# Swapping side chains on a nanobody against S-adenosylmethionine decarboxylase

The target is the S-adenosylmethionine decarboxylase proenzyme from the Microgenomates group.

Target sequence: MTSTLIINQFAALIKLDKNFPENLSRLKEKGDAIIEKLGLTVVGQNHFEFTPQGITLAYILSQSHLVLHTWPELNVLHVDLMTCVPLEKDKVEGILRQVFVEEKIVEFNFKEV

Starting nanobody, numbered sequentially along the chain: QVQLVESGGGLVRTGGSLRLSCAASGSIDSSSSYKWYRQAPGLQREWIATITSEGDAFYASSVEGRFTGSRENEETVYLYLNNLEPEDTAVYYCEVYLRKTKETYWGQGTQVTVSS

In silico complex, binder last:
């Protein structure tokens, strides 16, 4: 029987202590790592770099999206993930913690929407 | 409703090992996901391990390589504490998250004391 459409949505607000990913190259490394560890497929991406600082990086995934937004002046980053692939809240959280281990998370607010 | 009981804490010498248990009772199902935290006197509660419903495990860098979490079933998880140091002295708590209800439950904790 065809399964019901299920949407999983997660949001994280993360404050980092050091090595904040303030340029596009560094931010793409983090986004790519998140996607790889989640086993998702990128089908498109785009970004915008704000003046004087801050980046929105958006990934279009197969029936999903991942968006990262940064506030370097506050050492804060936001992660928005929506997917139709079943993903467990605590697995997503564990992966985010792994990806940002070098940057040393000092505040972590994570919700399944 | 769900109740969690941690056990297995105690006094151990530096370099020693303990096995902590977390037993859940009540409305538990296959979506259950467990975390271990600890809290030393005067410090904030620290996340140390996650054991997902699918059996994936994640560890804080402070304990990786020394602590191992395992899942026996939907109601029972363990945390093996190896090569204990005085800095591991804390009350250890387990937490369960149920995806079906999006509810979180905590245990009352078990004391681990590591003497030098």
């Amino acid at each position: 029987m065809t399964s019901t459409l299920i949407i999983n949505q997660f949001a994280a607000l993360i404050k980092l202590d050091k090595n904040f990913p303030e340029n596009l190259s560094r931010l793409k490394e983090k986004g790519d790592a998140i996607i790889e560890k989640l086993g998702l497929t990128v089908v498109g991406q785009n970004h915008f770099e704000f003046t004087p600082q801050g980046i929105t990086l958006a990934y279009i995934l197969s029936q999903s999206h991942l968006v990262l937004h940064t506030w370097p002046e506050l050492n804060v980053l936001h992660v928005d993930l929506m997917t139709c692939v079943p993903l467990e809240k605590d697995k997503v959280e564990g992966i985010l913690r792994q990806v940002f281990v070098e940057e040393k998370i000092v505040e972590f607010n994570f919700k399944e929407v | 409703q769900v109740q969690l009981v941690e056990s297995g804490g105690g006094l151990v010498r530096t370099g020693g090992s303990l096995r902590l248990s977390c037993a859940a009772s009540g409305s538990i199902d296959s979506s259950s996901s467990y975390k271990w935290y600890r809290q030393a006197p005067g410090l904030q509660r620290e996340w140390i391990a996650t054991i997902t419903s699918e059996g994936d495990a994640f560890y804080a860098s402070s304990v990786e390589g020394r602590f191992t979490g395992s899942r026996e079933n939907e109601e029972t998880v363990y945390l093996y504490l190896n090569n204990l140091e005085p800095e591991d002295t804390a009350v250890y708590y387990c937490e369960v998250y149920l995806r079906k209800t999006k509810e979180t439950y905590w245990g009352q904790g078990t004391q681990v004391t590591v003497s030098s």

Every structure here, and every verdict on whether a swap helps, hurts or preserves binding, is computed rather than measured.

## The CDR loops and the target helix

In the starting nanobody, S33 hydrogen-bonds to target E88 and D90, E54 sits near the like-charged E88, and K102 touches target E112 and the backbone of V113. Would S33N/E54I/K102P be considered an affinity-maturing change?

Result: No, predicted affinity erodes sharply. The mutant has no reliable binding position, so its contacts cannot be read. Asparagine may crowd the site serine fits, and proline may distort CDR3.

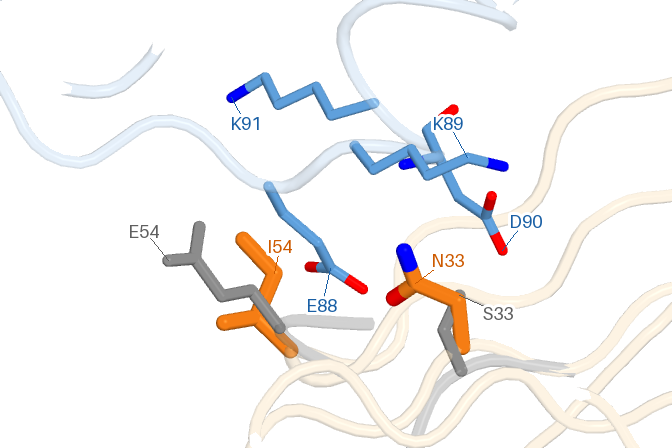
S33N and E54I laid onto the starting pose near target E88, K89, D90 and K91, with old side chains gray, new ones orange and target residues blue. The close-ups each come from a single predicted structure, whose polar contacts are dashed; the discussion ignores those that don't recur across predictions.

Binder A57, in CDR2, makes no lasting contact with the target. What consequence does A57T have for binding?

Result: Predicted binding becomes stronger, and this mutant becomes the current lead. T57 makes no lasting contact either, so the contacts do not explain the gain.

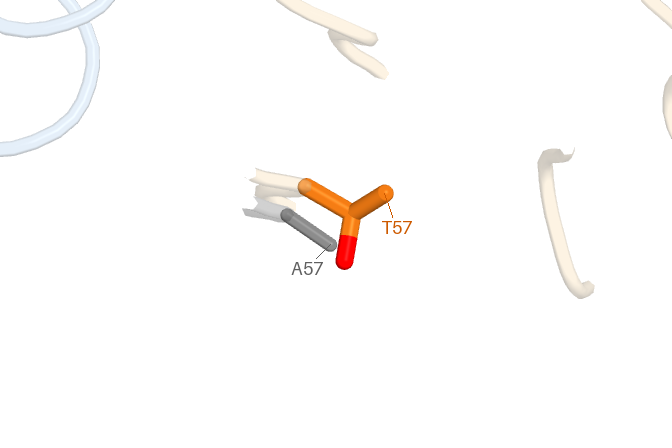
A57T, with no target residue near enough to draw.

On either side of that position, binder D56 forms a salt bridge with target K91, and F58 lies against K91, G94, I95 and Q98 on the target helix. How would you characterise the impact of D56G/F58Y on the bound state?

Result: The modelled bound state is greatly destabilised, and no dependable pose remains. Glycine gives up the charge and may loosen CDR2, while tyrosine's hydroxyl may fit poorly against the helix. Either could be responsible.

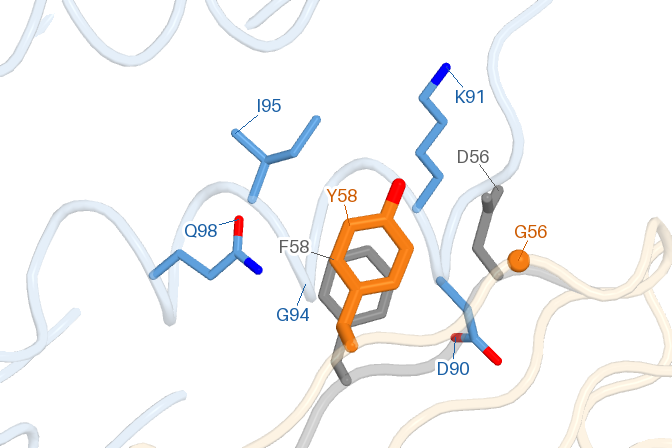
F58Y and D56G beside target D90, K91, G94, I95 and Q98.

Binder E54 lies near target E88, D56 pairs with target K91, and R99 forms a salt bridge with target E112 and a hydrogen bond with N8. Can you help me understand the effect of E54N/D56M/R99L on recognition?

Result: Predicted recognition suffers badly, and the nanobody cannot be placed with confidence. Losing the salt bridges together may outweigh any relief from repulsion at target E88.

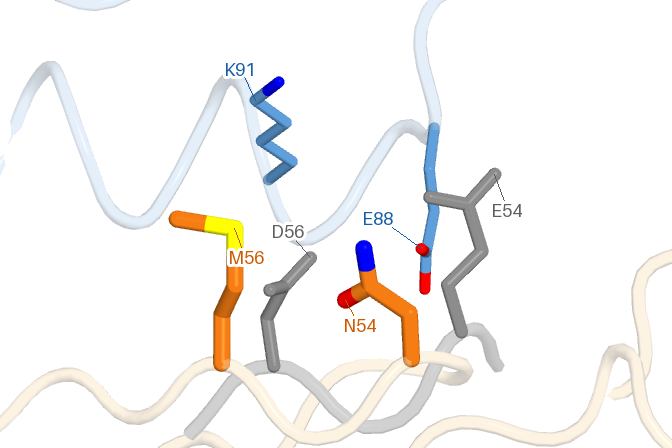
D56M and E54N beside target E88 and K91.

Binder S33 hydrogen-bonds to target E88 and D90, while Y97 in CDR3 rests on target K89 and hydrogen-bonds to E112. S33K/Y97N: keep or toss, binding-wise?

Result: Toss; computed binding is far worse, with no convincing pose. Lysine looks attractive beside acidic residues, but it may be too long for this spot, and asparagine lacks tyrosine's reach and packing surface.

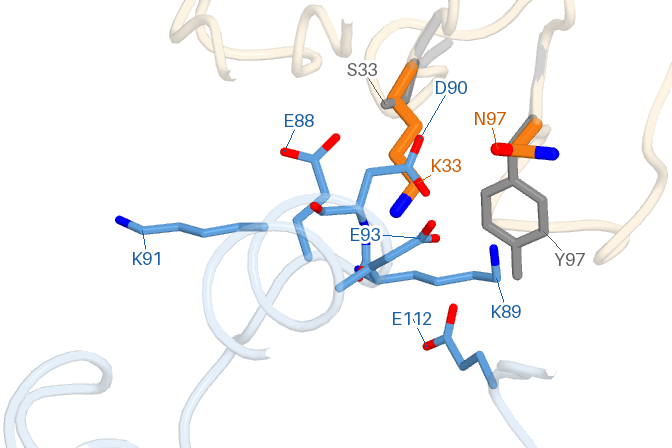
S33K and Y97N laid onto the lead's pose among target E88, K89, D90, K91, E93 and E112.

## CDR1 and the acidic patch

Binder I28 and S32 both belong to CDR1, and neither touches the target consistently. How does I28V/S32R alter the way the binder recognises the target?

Result: Predicted recognition improves, and both swaps join the current lead. Neither new residue makes a steady contact. Elsewhere, binder R99 gains a salt bridge to target E88, S33 loses its hydrogen bond to that residue, and K102 eases off target E112. Extra positive charge near an acidic surface may help, though the two swaps cannot be separated.

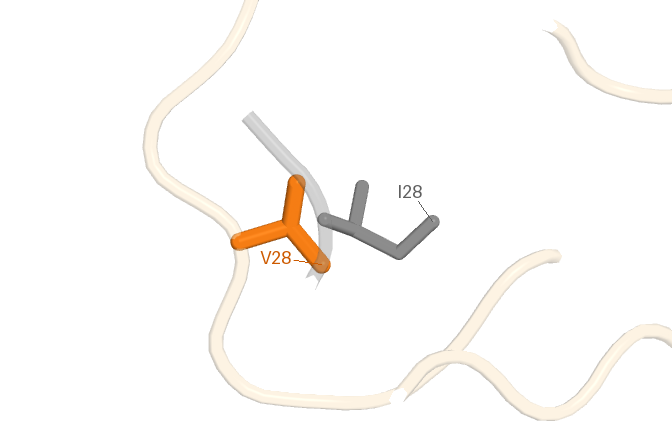
I28V, with no target residue within drawing range.

Binder K35 forms salt bridges with target D90 and E93, despite lying near the positive K89. Binder S53 holds target E88 through hydrogen bonds, including one from the backbone. Would K35Y/S53K count as affinity maturation?

Result: No, expected affinity falls steeply, and no trustworthy pose emerges. Tyrosine cannot replace the salt bridges, and a long lysine at 53 probably disrupts the close fit around target E88.

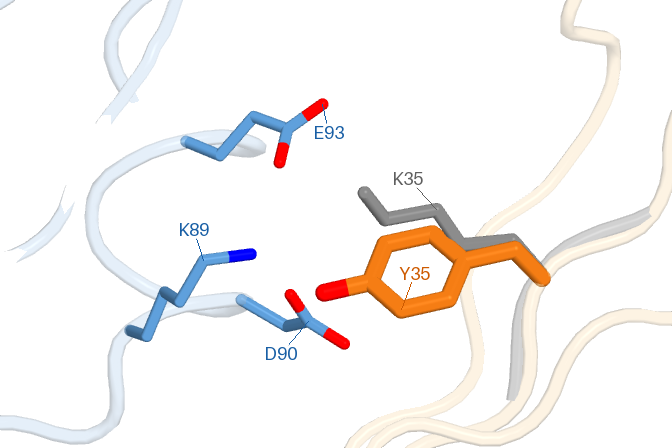
K35Y laid onto the lead's pose beside target K89, D90 and E93.

Binder Y34 has no steady target contact, and K102 now only grazes target E112. What does Y34R/K102R do to binding?

Result: Modelled binding becomes stronger, and the current lead takes both swaps. R34 just brushes target D90, while R102 lies against target E112 and hydrogen-bonds to the backbone of E112 and V113. Arginine's broad, hydrogen-bonding tip may suit that chain end, although R34 could also contribute.

Other binder residues shift too. K35 settles against target D90, E95 comes near that same acid, and R99 hydrogen-bonds to target N8. T52 leaves target E88 and D90, and E54 moves away from E88.

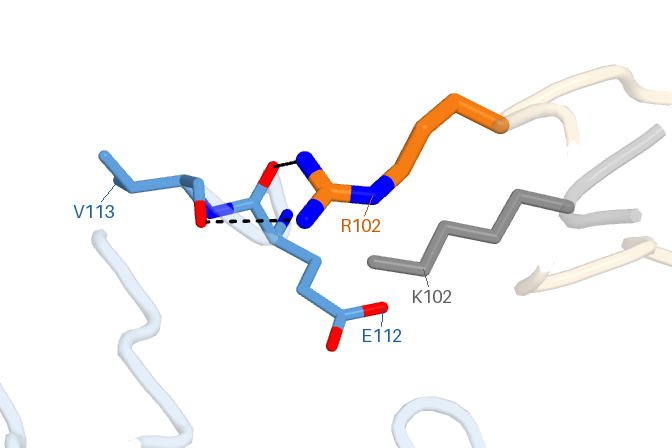
K102R beside target E112 and V113.

## Around target D90 and K89

Binder T50 lightly touches target D90, E95 puts a negative charge near it, and T104 has no regular partner. How does T50A/E95L/T104D affect the bound state?

Result: The computed bound state is stabilised, and all three swaps enter the current lead. A50 still grazes target D90, L95 makes no steady contact, and D104 now sits near D90. Binder F58 gains packing against target K91, while R99 loses its packing against E112. Removing the acid at 95 may ease repulsion, but another arrives at 104, so the contacts offer no clean explanation.

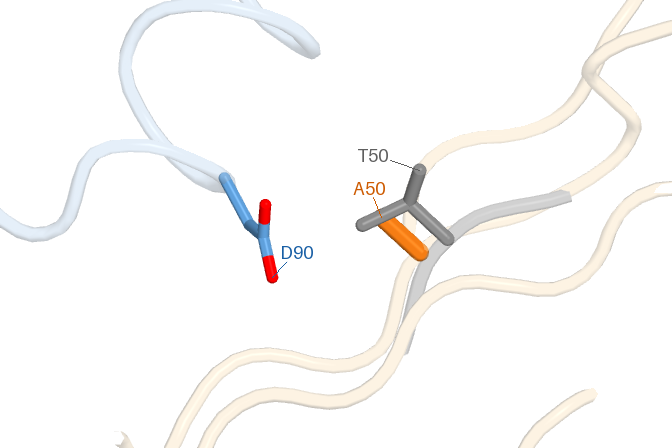
T50A beside target D90.

In the current lead, binder S33 nestles against target D90 and hydrogen-bonds to it, while R102 rests on target V113. I wonder what S33H/R102F does to recognition?

Result: Recognition is predicted to suffer severely, with no reliable pose. Like the earlier asparagine and lysine, histidine is larger than serine, which suggests that space at 33 is tight. Each came with other swaps, however.

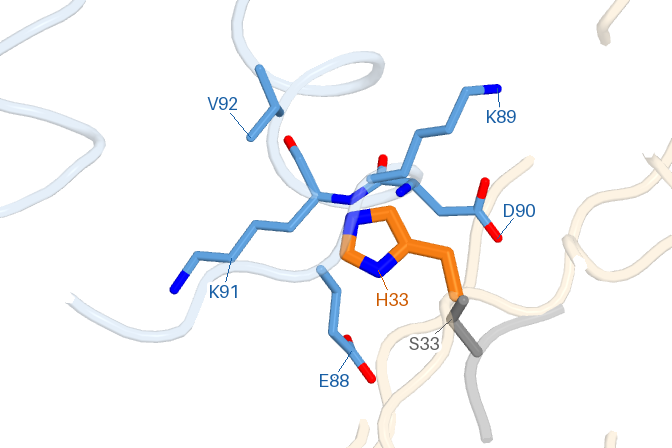
S33H laid onto the lead's pose near target E88, K89, D90, K91 and V92.

Binder S33 bonds to target D90, F58 covers the target helix, and Y97 lies across target K89 and E112, hydrogen-bonding to the latter. S33N/F58Y/Y97R: keep or toss?

Result: Toss; predicted binding worsens greatly, and the nanobody finds no clear position. S33N and F58Y have each appeared in a poor mutant already, and arginine at 97 might also be repelled by target K89.

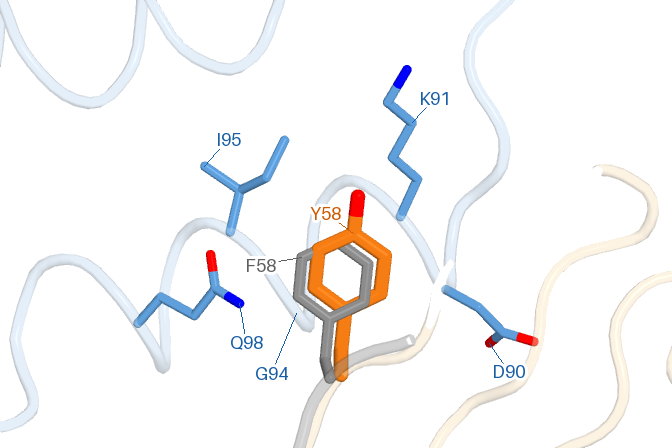
F58Y beside target D90, K91, G94, I95 and Q98.

Binder S31 only skims target E88, whereas Y97 is well engaged with target K89 and E112. How does S31L/Y97H change recognition of the target?

Result: Modelled recognition worsens. L31 now packs against target E88. H97 keeps the contact with target K89 and the hydrogen bond to E112 but no longer packs against E112, and binder D104 moves away from target D90. The smaller ring may fill the site less well, or leucine may be a poor neighbour for an acid.

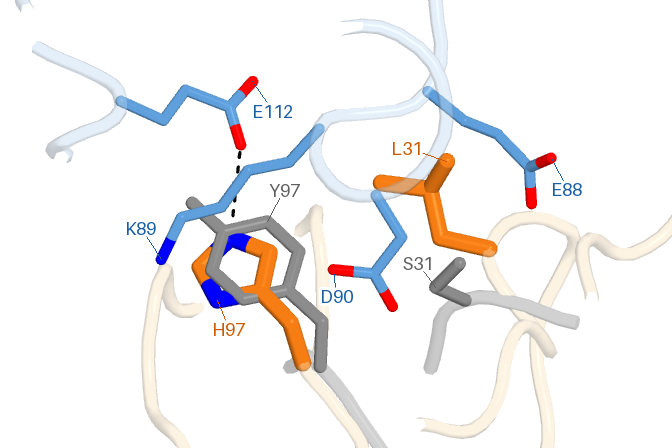
Y97H and S31L beside target E88, K89, D90 and E112.

Binder R32 brushes target E88, K35 bridges target D90 and E93, and Y97 spans target K89 and E112. Would R32K/K35R/Y97L mature affinity?

Result: No, predicted affinity drops a long way. K32 has no steady contact, R35 preserves the salt bridges, and binder D104 again leaves target D90. L97 still touches target K89 but loses E112 entirely. That loss is a plausible cause, though the two exchanges of lysine and arginine may also carry a cost.

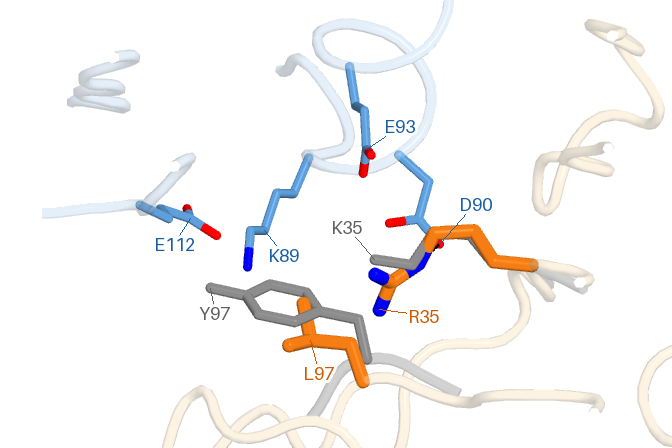
K35R and Y97L beside target K89, D90, E93 and E112.

## Target E88, K91 and the chain end

Binder R34 makes glancing contact with target D90, and S53 hydrogen-bonds to target E88. What consequence does R34K/S53T have for binding?

Result: Essentially none; computed binding is about the same, and the current lead stays. K34 grazes target D90 and T53 keeps the hydrogen bonds to E88. Preserving the charge and the hydroxyl seems to be enough.

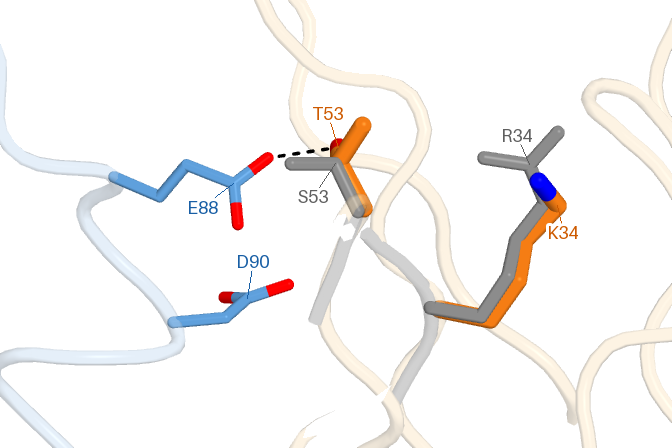
S53T and R34K beside target E88 and D90.

Binder S31 lightly touches target E88, and D56, once in a salt bridge with target K91, now only brushes it. How would you describe the impact of S31H/D56Q on the bound state?

Result: The predicted bound state is about as stable as before, so neither swap is kept. H31 has no steady contact, Q56 grazes target K91, and binder R99 regains packing against target E112. The current lead apparently does not depend on a negative charge at 56.

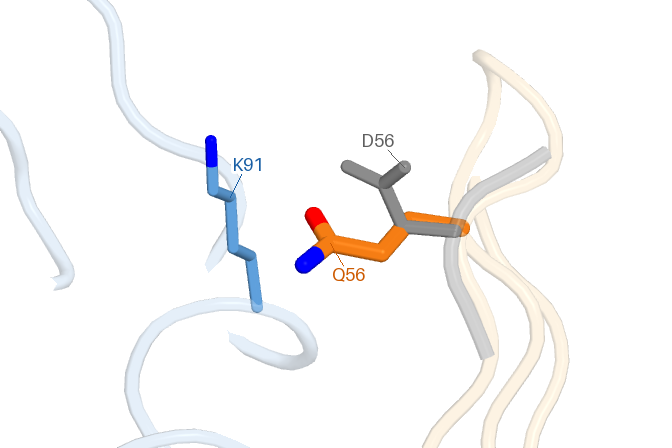
D56Q beside target K91.

In the current lead, binder R99 has no lasting target contact, and R102 leans on target V113. Could you help me understand how R99K/R102L affects recognition?

Result: Predicted recognition looks essentially the same, and the current lead is retained. K99 forms a salt bridge with target E112, and both new residues pack against it. These contacts may merely offset what the arginines supplied, a reminder that a new salt bridge need not improve a design.

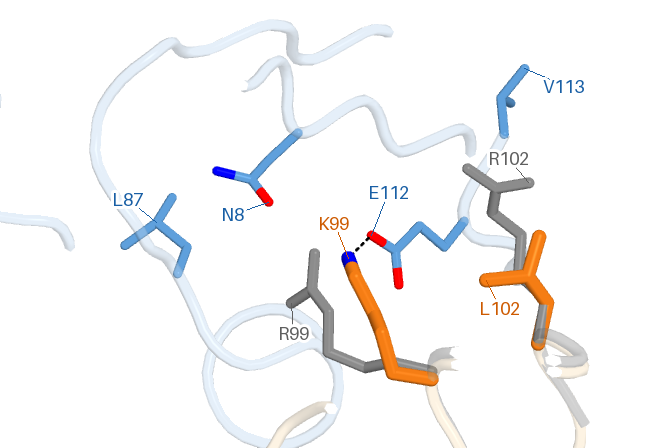
R99K and R102L beside target N8, L87, E112 and V113.

## The helix face at target G94

Binder F58 lies over target K91, G94, I95 and Q98, and D104 sits near the like-charged target D90. F58M/D104V: keep or toss, binding-wise?

Result: Toss; expected binding is much weaker, with no dependable pose. Removing an acid near target D90 looks harmless, which casts suspicion on trading a flat ring for flexible methionine. An effect of valine on CDR3 cannot be excluded.

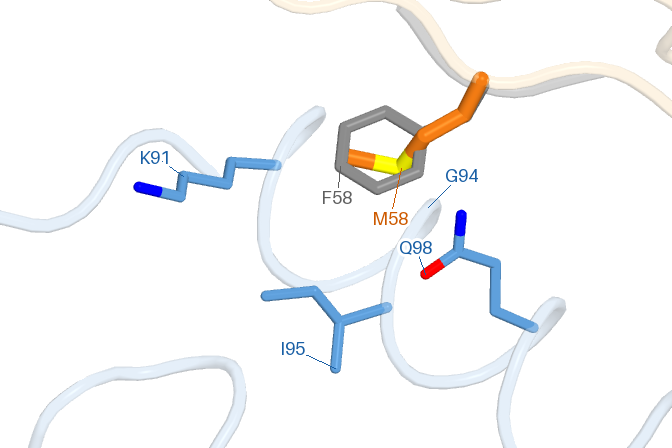
F58M laid onto the lead's pose beside target K91, G94, I95 and Q98.

Binder F58 covers that same stretch of helix, and R102 contacts target V113. How does F58I/R102N alter the way the binder recognises the target?

Result: Computed recognition worsens. I58 keeps target K91, G94 and Q98 but loses I95, and N102 hydrogen-bonds to the backbone of target E112. Binder Y37 gains hydrogen bonds to target E93 and R97, and binder W47 reaches G94, yet these do not compensate. Since position 102 accepted leucine in another mutant, the missing ring is the likelier cause.

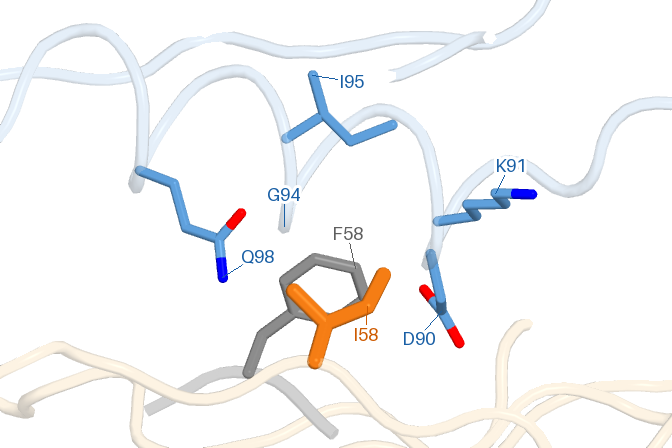
F58I beside target D90, K91, G94, I95 and Q98.

## The whole interface

The best design carries I28V/S32R/Y34R/T50A/A57T/E95L/K102R/T104D. It is predicted to bind far better than the starting nanobody, and its interface is modelled with confidence.

Final sequence: QVQLVESGGGLVRTGGSLRLSCAASGSVDSSRSRKWYRQAPGLQREWIAAITSEGDTFYASSVEGRFTGSRENEETVYLYLNNLEPEDTAVYYCLVYLRKTREDYWGQGTQVTVSS

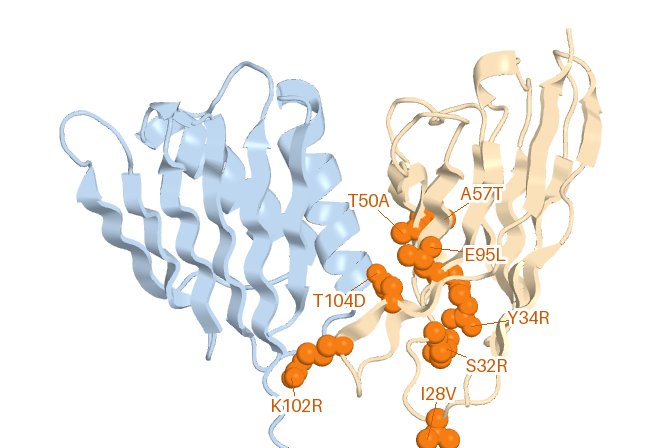
The final complex, with the target pale blue, the binder pale orange and the side chains that differ from the start as orange spheres.

At the target's acidic patch, the predictions favor small hydroxyl side chains and a well-placed positive charge. Binder S33 bonds to target D90, serine or threonine at 53 holds target E88, and K35 bridges target D90 and E93.

Around that patch, they favor aromatic rings. Binder F58 lies on the helix where target G94, lacking a side chain, presumably leaves room for it. Binder W47 rests on target R97, and binder Y97 combines packing against target K89 and E112 with a hydrogen bond to E112. Binder T52 adds a smaller contact with target K91.

The predicted gains all leave those residues in place and come from positions with little or no prior contact. Several add positive charge, though most arrive in groups and cannot be credited singly. Binder positions 31, 34, 56, 99 and 102 tolerate some substitutions in the best design. The predictions argue against enlarging S33, replacing K35, putting a long side chain at 53, or exchanging F58 or Y97, even for another ring. Every mutant containing such a swap fares worse, although always in company with other changes.